# Reading a nanobody interface on an anti-sigma factor antagonist

The target is an anti-sigma factor antagonist from Rubrobacter xylanophilus, possibly just one domain of the protein. The site is a helical face with flanking loops, where hydrophobic side chains lie among polar and charged ones.

Target sequence: MEPERREAAGGPEEKNVSGYRELGRLDGLAAVELLPEGELDIESAEDFRRTFERLLGSGAAHFFVNLGGVVYMDSTGLGSLMQLYRRAREAGGSARFYDLRPEVREIFRLTHLDRIIEVDQTREAVLSAAGKRGLKKG

The binder is a 115-residue nanobody, starting from: QVQLQESGGGLVQAGGSLRLSCAVSGISINLLLMYWYRQAPGKQRELVAIILQYGFIDYADSAKGRFTISRDNTKNTVYLQMDNLKPEDTAVYYCNAIGIYPSYWGQGTQVTVSS

The predicted pose of the binder on its target:
């Protein structure tokens, strides 16, 4: 995995799906990539929420959510992704979801949330589009 | 075993209000994505409102500013408050719940708005 997690110093590593890395700035607002892995369920959705709320509080507003590591989610996990979508927009930013595995993509389709977000995007396409919109490293 | 029961429909004059309820039994609404749909005669069923965990709410354009979806987890019930009703809101309103792969529907409640 090329991105590094950011964790509090000194403690045992907690189980979480909350790895992230900085991507730079877009429209003057910080942009980060989130890399949840495994199952996004009741317990891990809470860890995911804690991570993005902390990042929002520190000024991140554009969230690039790499779902390629997510093998399963329940309704709570899906709710946490949609909460991030709402919260990022409230902060003047955005949330983008990409590299969905087929089973996860189908969950968005069965729940009709594909009417709200794009589910067929690749990381390359998303980052290329963001670059054209002015995503700048640093 | 999972059942959704809509209520609160009826006849109302344009400009009036109704509150629809969707009582859920057999499963906690905490585990479900909850939707309101409506279907007018001769038309396709259309989404009206969505409520998910963690406070995500969304509305169809026709409902924004006039309808409010909410939930009461202690009563295991989802609501649709409909204000400033118009004749074009006349439809059967359905509650829908999705728990990933099982999908549940209520039988519908008729809303009729007279001019």
């Amino acid at each position: 995995m090329e991105p590094e997690r950011r964790e509090a110093a000194g403690g045992p590593e907690e189980k979480n799906v909350s790895g992230y890395r900085e991507l730079g700035r877009l429209d003057g607002l910080a942009a980060v990539e989130l890399l949840p892995e495994g199952e996004l369920d009741i317990e891990s959705a809470e860890d995911f929420r804690r991570t993005f709320e902390r990042l929002l509080g520190s000024g991140a507003a554009h969230f690039f959510v790499n779902l390629g590591g997510v093998v399963y989610m329940d309704s709570t996990g899906l709710g946490s992704l949609m909460q991030l979508y709402r919260r990022a927009r409230e902060a003047g930013g955005s949330a983008r979801f990409y590299d969905l595995r087929p089973e996860v993509r189908e969950i968005f389709r069965l729940t009709h949330l594909d009417r709200i977000i794009e589910v067929d995007q690749t990381r390359e396409a998303v980052l290329s589009a963001a670059g054209k919109r002015g995503l700048k490293k640093g | 075993q999972v059942q959704l029961q809509e209520s609160g429909g009826g006849l109302v004059q344009a400009g009036g209000s109704l509150r629809l309820s969707c009582a859920v039994s057999g499963i906690s609404i905490n585990l479900l994505l909850m939707y309101w749909y409506r279907q007018a005669p001769g038309k396709q069923r259309e989404l009206v409102a969505i409520i998910l965990q963690y406070g995500f709410i969304d509305y169809a354009d026709s409902a924004k500013g006039r309808f409010t979806i909410s939930r009461d987890n202690t009563k295991n019930t989802v609501y649709l408050q409909m204000d400033n009703l118009k004749p074009e809101d006349t439809a059967v309103y359905y509650c829908n719940a999705i728990g990933i792969y099982p999908s549940y529907w209520g039988q519908g409640t008729q809303v009729t708005v007279s001019s």

Numbering runs sequentially along each chain and follows no antibody scheme. All structures here are models, and every effect on binding is a prediction drawn from them, with nothing measured. Each variant is compared with its parent, the best design up to that point. Substitutions are always in the binder, and the residues they touch belong to the target.

## The CDR1 and CDR2 contacts

The first substitution is Gln53→His in CDR2, where glutamine packs against Ser75 and hydrogen bonds to it. Incorporating it is predicted to reduce affinity. The variant has no reliable pose, but a plausible explanation is that the rigid ring cannot place a hydrogen-bonding group where the flexible amide does.

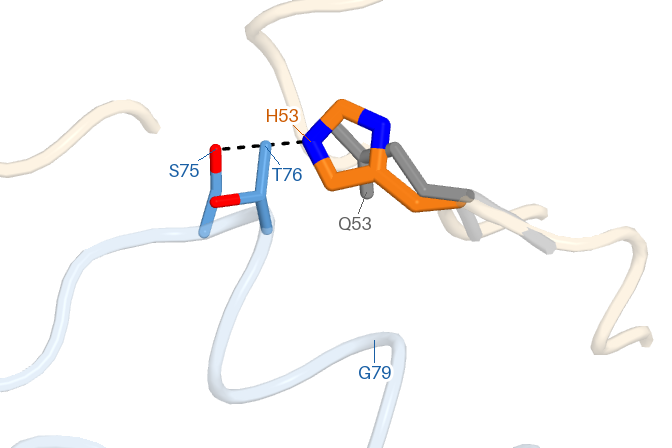
Gln53→His beside Ser75, Thr76 and Gly79, with the old side chain gray, the new one orange and target residues blue. These views use one predicted model apiece and draw its polar contacts as dashes; the discussion ignores those that don't recur across predictions.

Next, Leu33→Ile comes with Asp58→Gly. Leu33 in CDR1 rests on Ser75, Leu78 and Thr111, while Asp58 in CDR2 forms a salt bridge with Arg115 and touches Ile116. With both in place, predicted binding is weaker than for the parent, and the docking is uncertain. Either the altered branching or the missing carboxylate could be responsible.

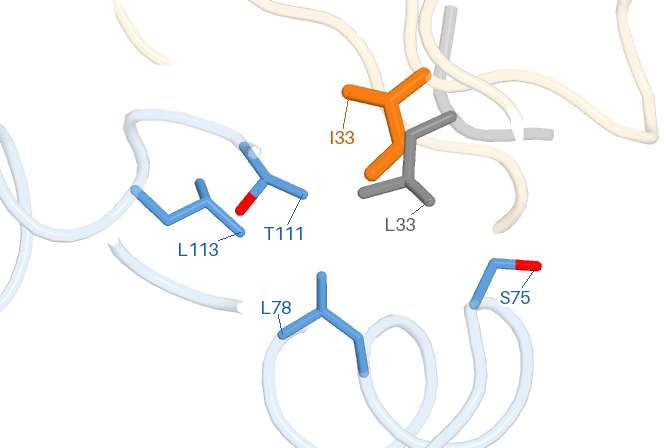
Leu33→Ile with the target's Ser75, Leu78, Thr111 and Leu113.

Tyr35→Gln, Phe56→Leu and Asp58→Glu are made together. Tyr35 packs on Thr111 and hydrogen bonds to its backbone, Phe56 lies against Met82 and Ile116, and Asp58 pairs with Arg115. What follows for modelled binding is severe impairment, with no dependable pose. Losing two aromatic rings may cost packing, though the individual effects cannot be separated.

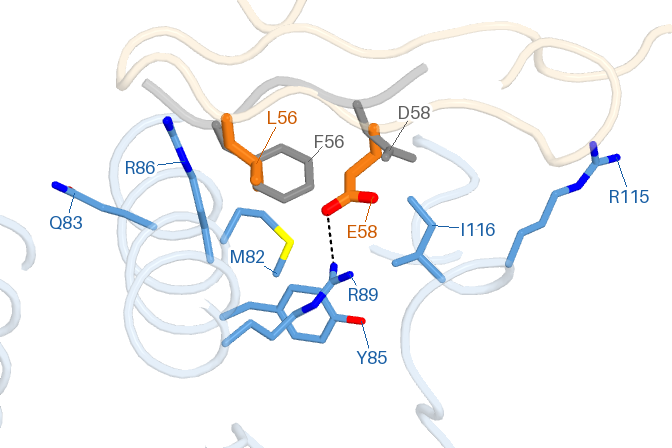
Phe56→Leu and Asp58→Glu near the target's Met82, Arg115 and Ile116.

Leu33→Tyr replaces only the leucine on Ser75, Leu78 and Thr111. This variant is expected to bind less strongly than the parent. The model does not settle on a placement; perhaps the hydroxyl finds no partner in this largely nonpolar spot.

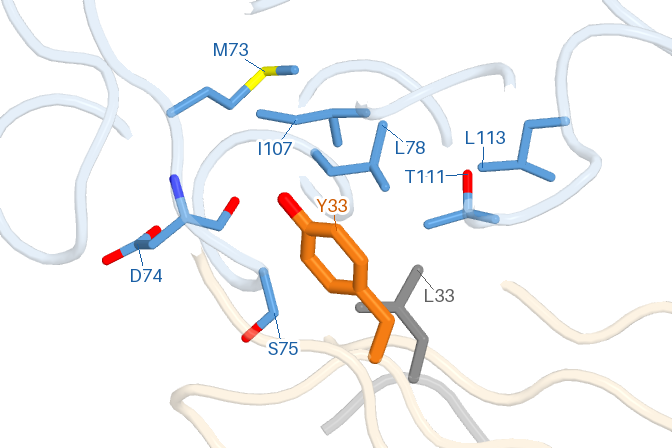
Leu33→Tyr among the target's Ser75, Leu78, Ile107 and Thr111.

## CDR3 and the helical face

Tyr101→Phe removes the hydroxyl from a CDR3 ring that leans on Leu110. Incorporating it is predicted to leave affinity about the same, so the parent stays. Phe101 makes no persistent contact, while the backbone of binder Gly55 gains a hydrogen bond to Arg86. The hydroxyl seems dispensable.

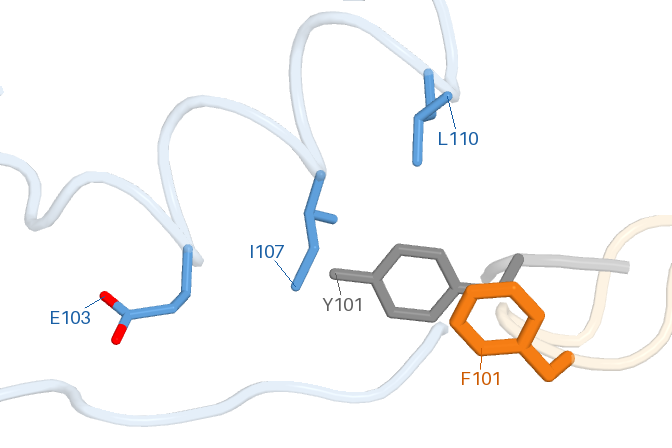
Tyr101→Phe near the target's Glu103, Ile107 and Leu110.

Leu33→Arg returns to the leucine contacting Ser75, Leu78 and Thr111. With arginine in place, computed binding is far weaker than for the parent. No trustworthy pose emerges, and the likely problem is the cost of burying a charge against Leu78 and its neighbors.

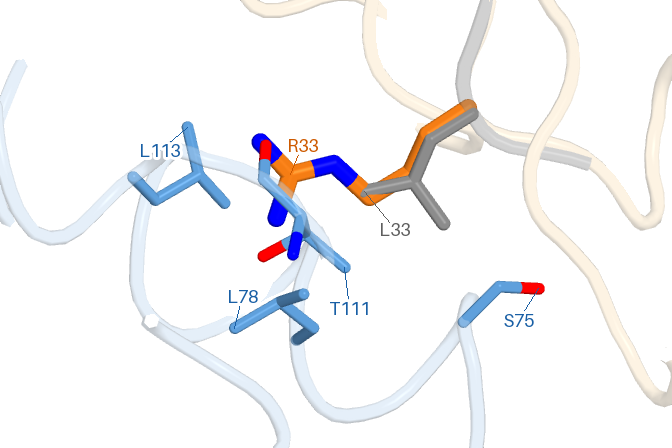
Leu33→Arg overlaid on the parent's pose, with the target's Ser75, Leu78 and Thr111.

The binder is next changed by Asp58→Ile alone, at the residue that meets Arg115 and Ile116. The predicted consequence is impaired binding. The geometry is unresolved, but isoleucine offers no polar group to Arg115, which may explain the loss.

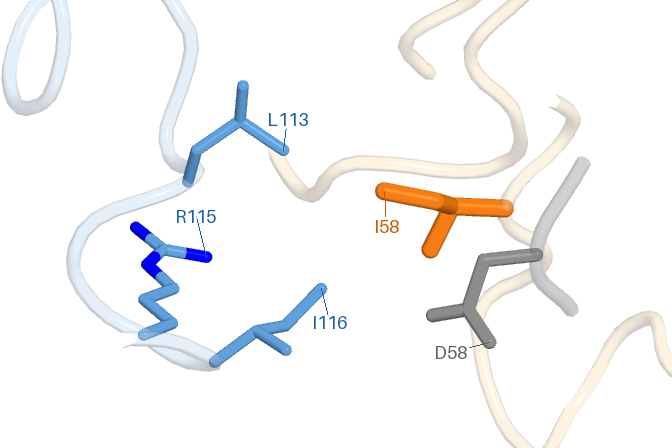
Asp58→Ile beside the target's Leu113, Arg115 and Ile116.

Tyr54→Glu alters a CDR2 residue that spreads over Arg49, Thr76, Gly79, Ser80 and Gln83, with its backbone hydrogen bonded to Gln83. The variant is predicted to bind much less strongly than the parent and cannot be placed with confidence. A flat ring probably covers the helix surface around Gly79 in a way a carboxylate cannot.

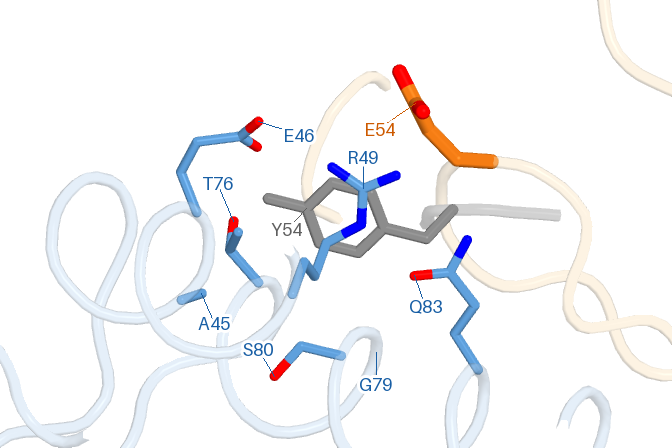
Tyr54→Glu overlaid on the parent's pose, with the target's Arg49, Thr76, Gly79 and Gln83.

Another variant combines Tyr54→Phe, Ile100→Arg and Tyr101→Phe. Tyr54 covers the patch around Gly79, Ile100 in CDR3 touches Asp74 and Ile107, and Tyr101 touches Leu110. Incorporating all three is predicted to boost affinity, and this becomes the parent.

Phe54 packs on Gln83 and hydrogen bonds to Arg86 through its backbone. Arg100 lies against Tyr72 and forms a salt bridge with Asp74, and Phe101 meets Ile107 and Leu110. Elsewhere, the binder's Leu47 reaches His112, its Gln53 bonds to the Ser75 backbone, and its Phe56 reaches Tyr85. The new charge pair is a tempting explanation, but this variant does not isolate it.

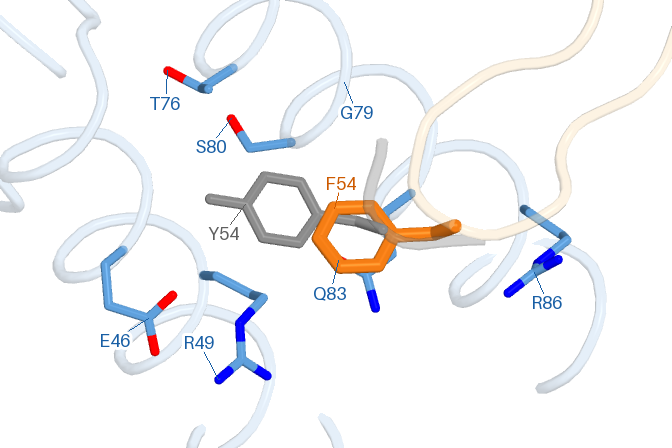
Tyr54→Phe with the target's Gly79, Gln83 and Arg86.

Phe101→Gly removes the ring now resting on Ile107 and Leu110. With glycine in place, predicted binding is far weaker than for the parent, and the pose is doubtful. Lost packing, a floppier CDR3, or both could account for it.

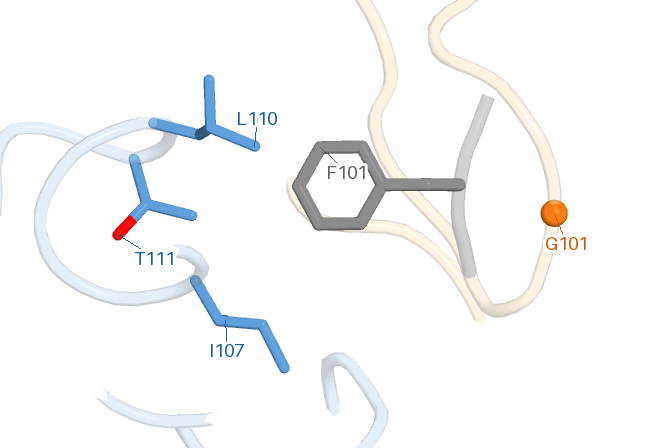
Phe101→Gly next to the target's Ile107, Leu110 and Thr111.

## The surface around Met82 and Thr111

Three CDR2 substitutions come together: Ile50→Phe, Phe56→Tyr and Asp58→Ile. Ile50 only grazes His112 and Arg115, Phe56 packs against Met82, Tyr85 and Ile116, and Asp58 pairs with Arg115. What follows for computed binding is major impairment, without a credible pose. Asp58→Ile was already unfavorable alone, and the added bulk or hydroxyl may compound that.

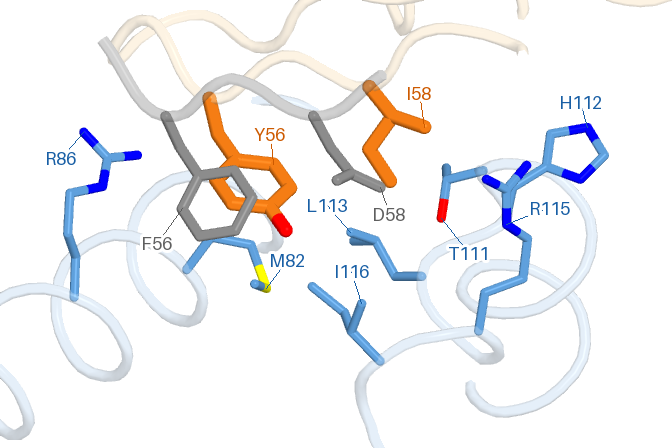
Phe56→Tyr and Asp58→Ile near the target's Met82, Arg115 and Ile116.

Phe56→Asp puts an acid in place of the ring on Met82, Tyr85 and Ile116. The variant is expected to bind less strongly than the parent. Asp56 contacts Arg86 and forms a salt bridge with it, but that apparently does not repay the lost hydrophobic packing.

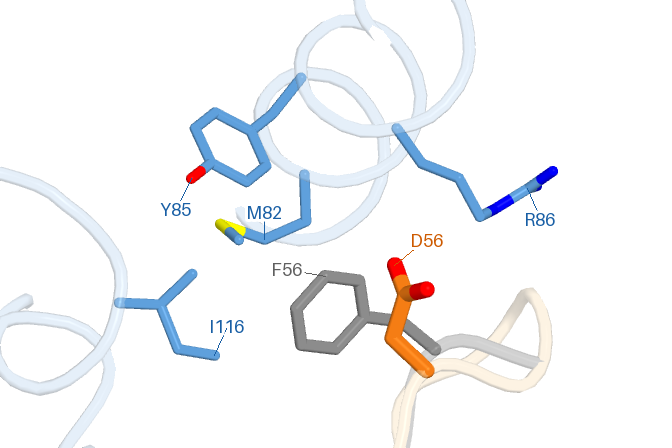
Phe56→Asp with the target's Met82, Tyr85, Arg86 and Ile116.

Leu33→Phe changes the leucine that still sits on Ser75, Leu78 and Thr111. Incorporating it is predicted to raise affinity, and it is carried forward. The ring keeps those contacts and adds Gly79 and Leu113. The binder's Ile50 gains His112, although its Leu52 loses Met82 and its Phe56 loses Tyr85. Phenylalanine seems to fill the space better, which suggests tyrosine's trouble was its hydroxyl, though that was tested in an earlier parent.

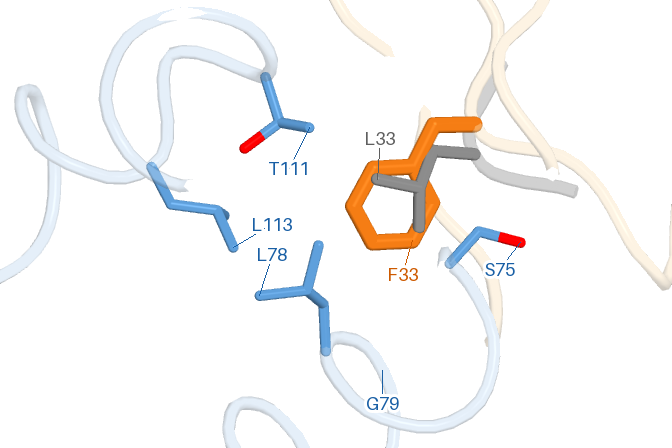
Leu33→Phe among the target's Ser75, Leu78, Gly79, Thr111 and Leu113.

## The target's flanking loops

Leu31→Arg is paired with Pro102→Asp. Leu31 in CDR1 hydrogen bonds to Ser75 through its backbone, while Pro102 in CDR3 has no lasting contact. With both in place, modelled binding is stronger than for the parent, and both are kept.

The pose shifts. Arg31 packs on Ile42 and forms a salt bridge with Glu43, and the binder's Asn30 gains Ile42 plus backbone hydrogen bonding to Thr76. In exchange, its Phe33 leaves Leu113 and its Tyr35 lets go of Thr111. Arginine plausibly suits this acidic loop, but Asp102, despite making no steady contact, could contribute by reshaping CDR3.

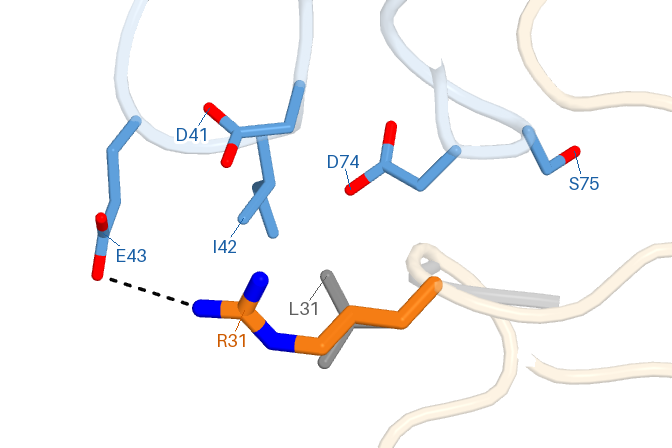
Leu31→Arg with the old binder laid onto the new pose, near the target's Ile42, Glu43 and Asp74.

The binder is then changed by Arg100→Thr. In this parent, Arg100 forms a salt bridge with Glu39, packs on Tyr72 and hydrogen bonds to it through the backbone. The predicted result is sharply impaired binding. No convincing pose is found, but threonine presumably lacks both the reach and the charge to engage Glu39.

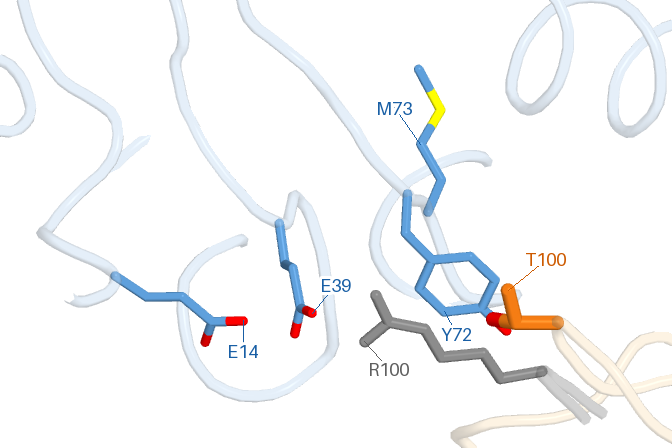
Arg100→Thr overlaid on the parent's pose, with the target's Glu39, Tyr72 and Met73.

Phe33→Leu, Gly99→Leu and Phe101→Tyr are introduced together. Phe33 now contacts Asp74, Ser75, Leu78, Ile107 and Thr111, Gly99 just brushes Tyr72, and Phe101 has no stable partner. This variant is predicted to bind far less strongly than the parent.

Leu33 retains only Ser75, Leu78 and Thr111, and Leu99 still hardly meets Tyr72. Tyr101 packs on Glu103 and Glu106 and bonds to the Glu103 backbone. The binder's Tyr35 and Phe56 regain Thr111 and Ile116, but its Arg31 loses Ile42 and Glu43, and its Ile50 loses His112. The smaller residue at 33 probably hurts, though the other substitutions may share the blame.

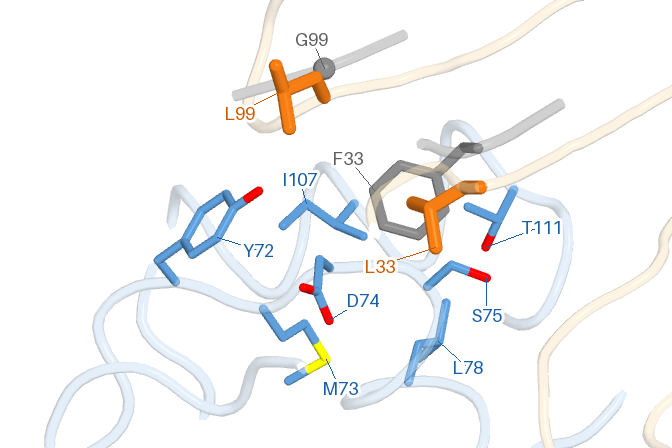
Phe33→Leu and Gly99→Leu near the target's Tyr72, Leu78, Ile107 and Thr111.

Asn30→Leu alters a CDR1 residue that touches Ile42 and hydrogen bonds to Thr76 through its backbone. Incorporating it is not expected to change affinity appreciably, so asparagine stays. Leu30 makes the same contacts, and the binder's Gln53 picks up packing on Ser75. The backbone appears to do most of the work here.

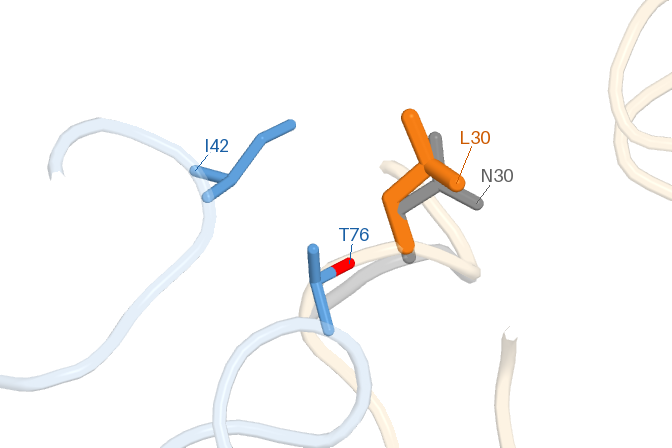
Asn30→Leu beside the target's Ile42 and Thr76.

Asp58→Tyr replaces an aspartate that, in the current pose, hydrogen bonds to His112. With tyrosine in place, predicted binding is stronger than for the parent, and the substitution is kept. Tyr58 packs against His112 and hydrogen bonds to Arg115. It likely succeeds by combining ring packing with a polar tip, which isoleucine and glycine cannot offer.

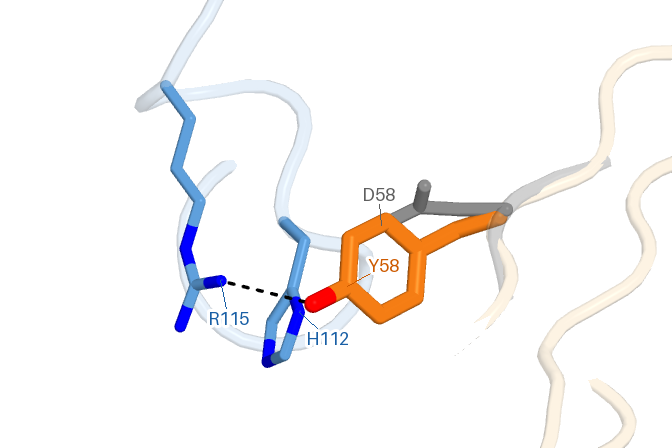
Asp58→Tyr with the target's His112 and Arg115.

## The whole interface

That variant is the best overall, with a confidently modelled interface and far better predicted binding than the start. It carries Leu31→Arg, Leu33→Phe, Tyr54→Phe, Asp58→Tyr, Ile100→Arg, Tyr101→Phe and Pro102→Asp.

Final sequence: QVQLQESGGGLVQAGGSLRLSCAVSGISINRLFMYWYRQAPGKQRELVAIILQFGFIYYADSAKGRFTISRDNTKNTVYLQMDNLKPEDTAVYYCNAIGRFDSYWGQGTQVTVSS

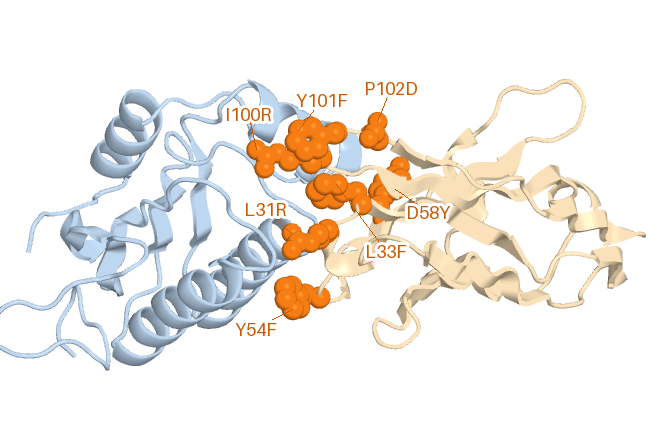
The final complex, with the target pale blue, the binder pale orange and side chains that differ from the start as orange spheres.

The predictions favor a nonpolar aromatic center. Binder Phe33 sits on the target's Leu78, Ile107 and Thr111, Phe54 covers the helix around Gly79, and Phe56 packs on Met82, Leu113 and Ile116. Charge at any of these positions is disfavored, as is tyrosine at 33.

At the rim, they favor long, positive side chains facing the target's acids: Arg100 for Glu39, and Arg31 for Glu43 and Asp74, although Arg31 was never introduced alone. Position 58 does best with tyrosine against His112 and Arg115, so a salt bridge is not essential there. Position 30 accepts asparagine or leucine. Substitutions to avoid include histidine at 53, isoleucine at 58, threonine at 100 and glycine at 101, even though Phe101 makes no steady contact in the final model.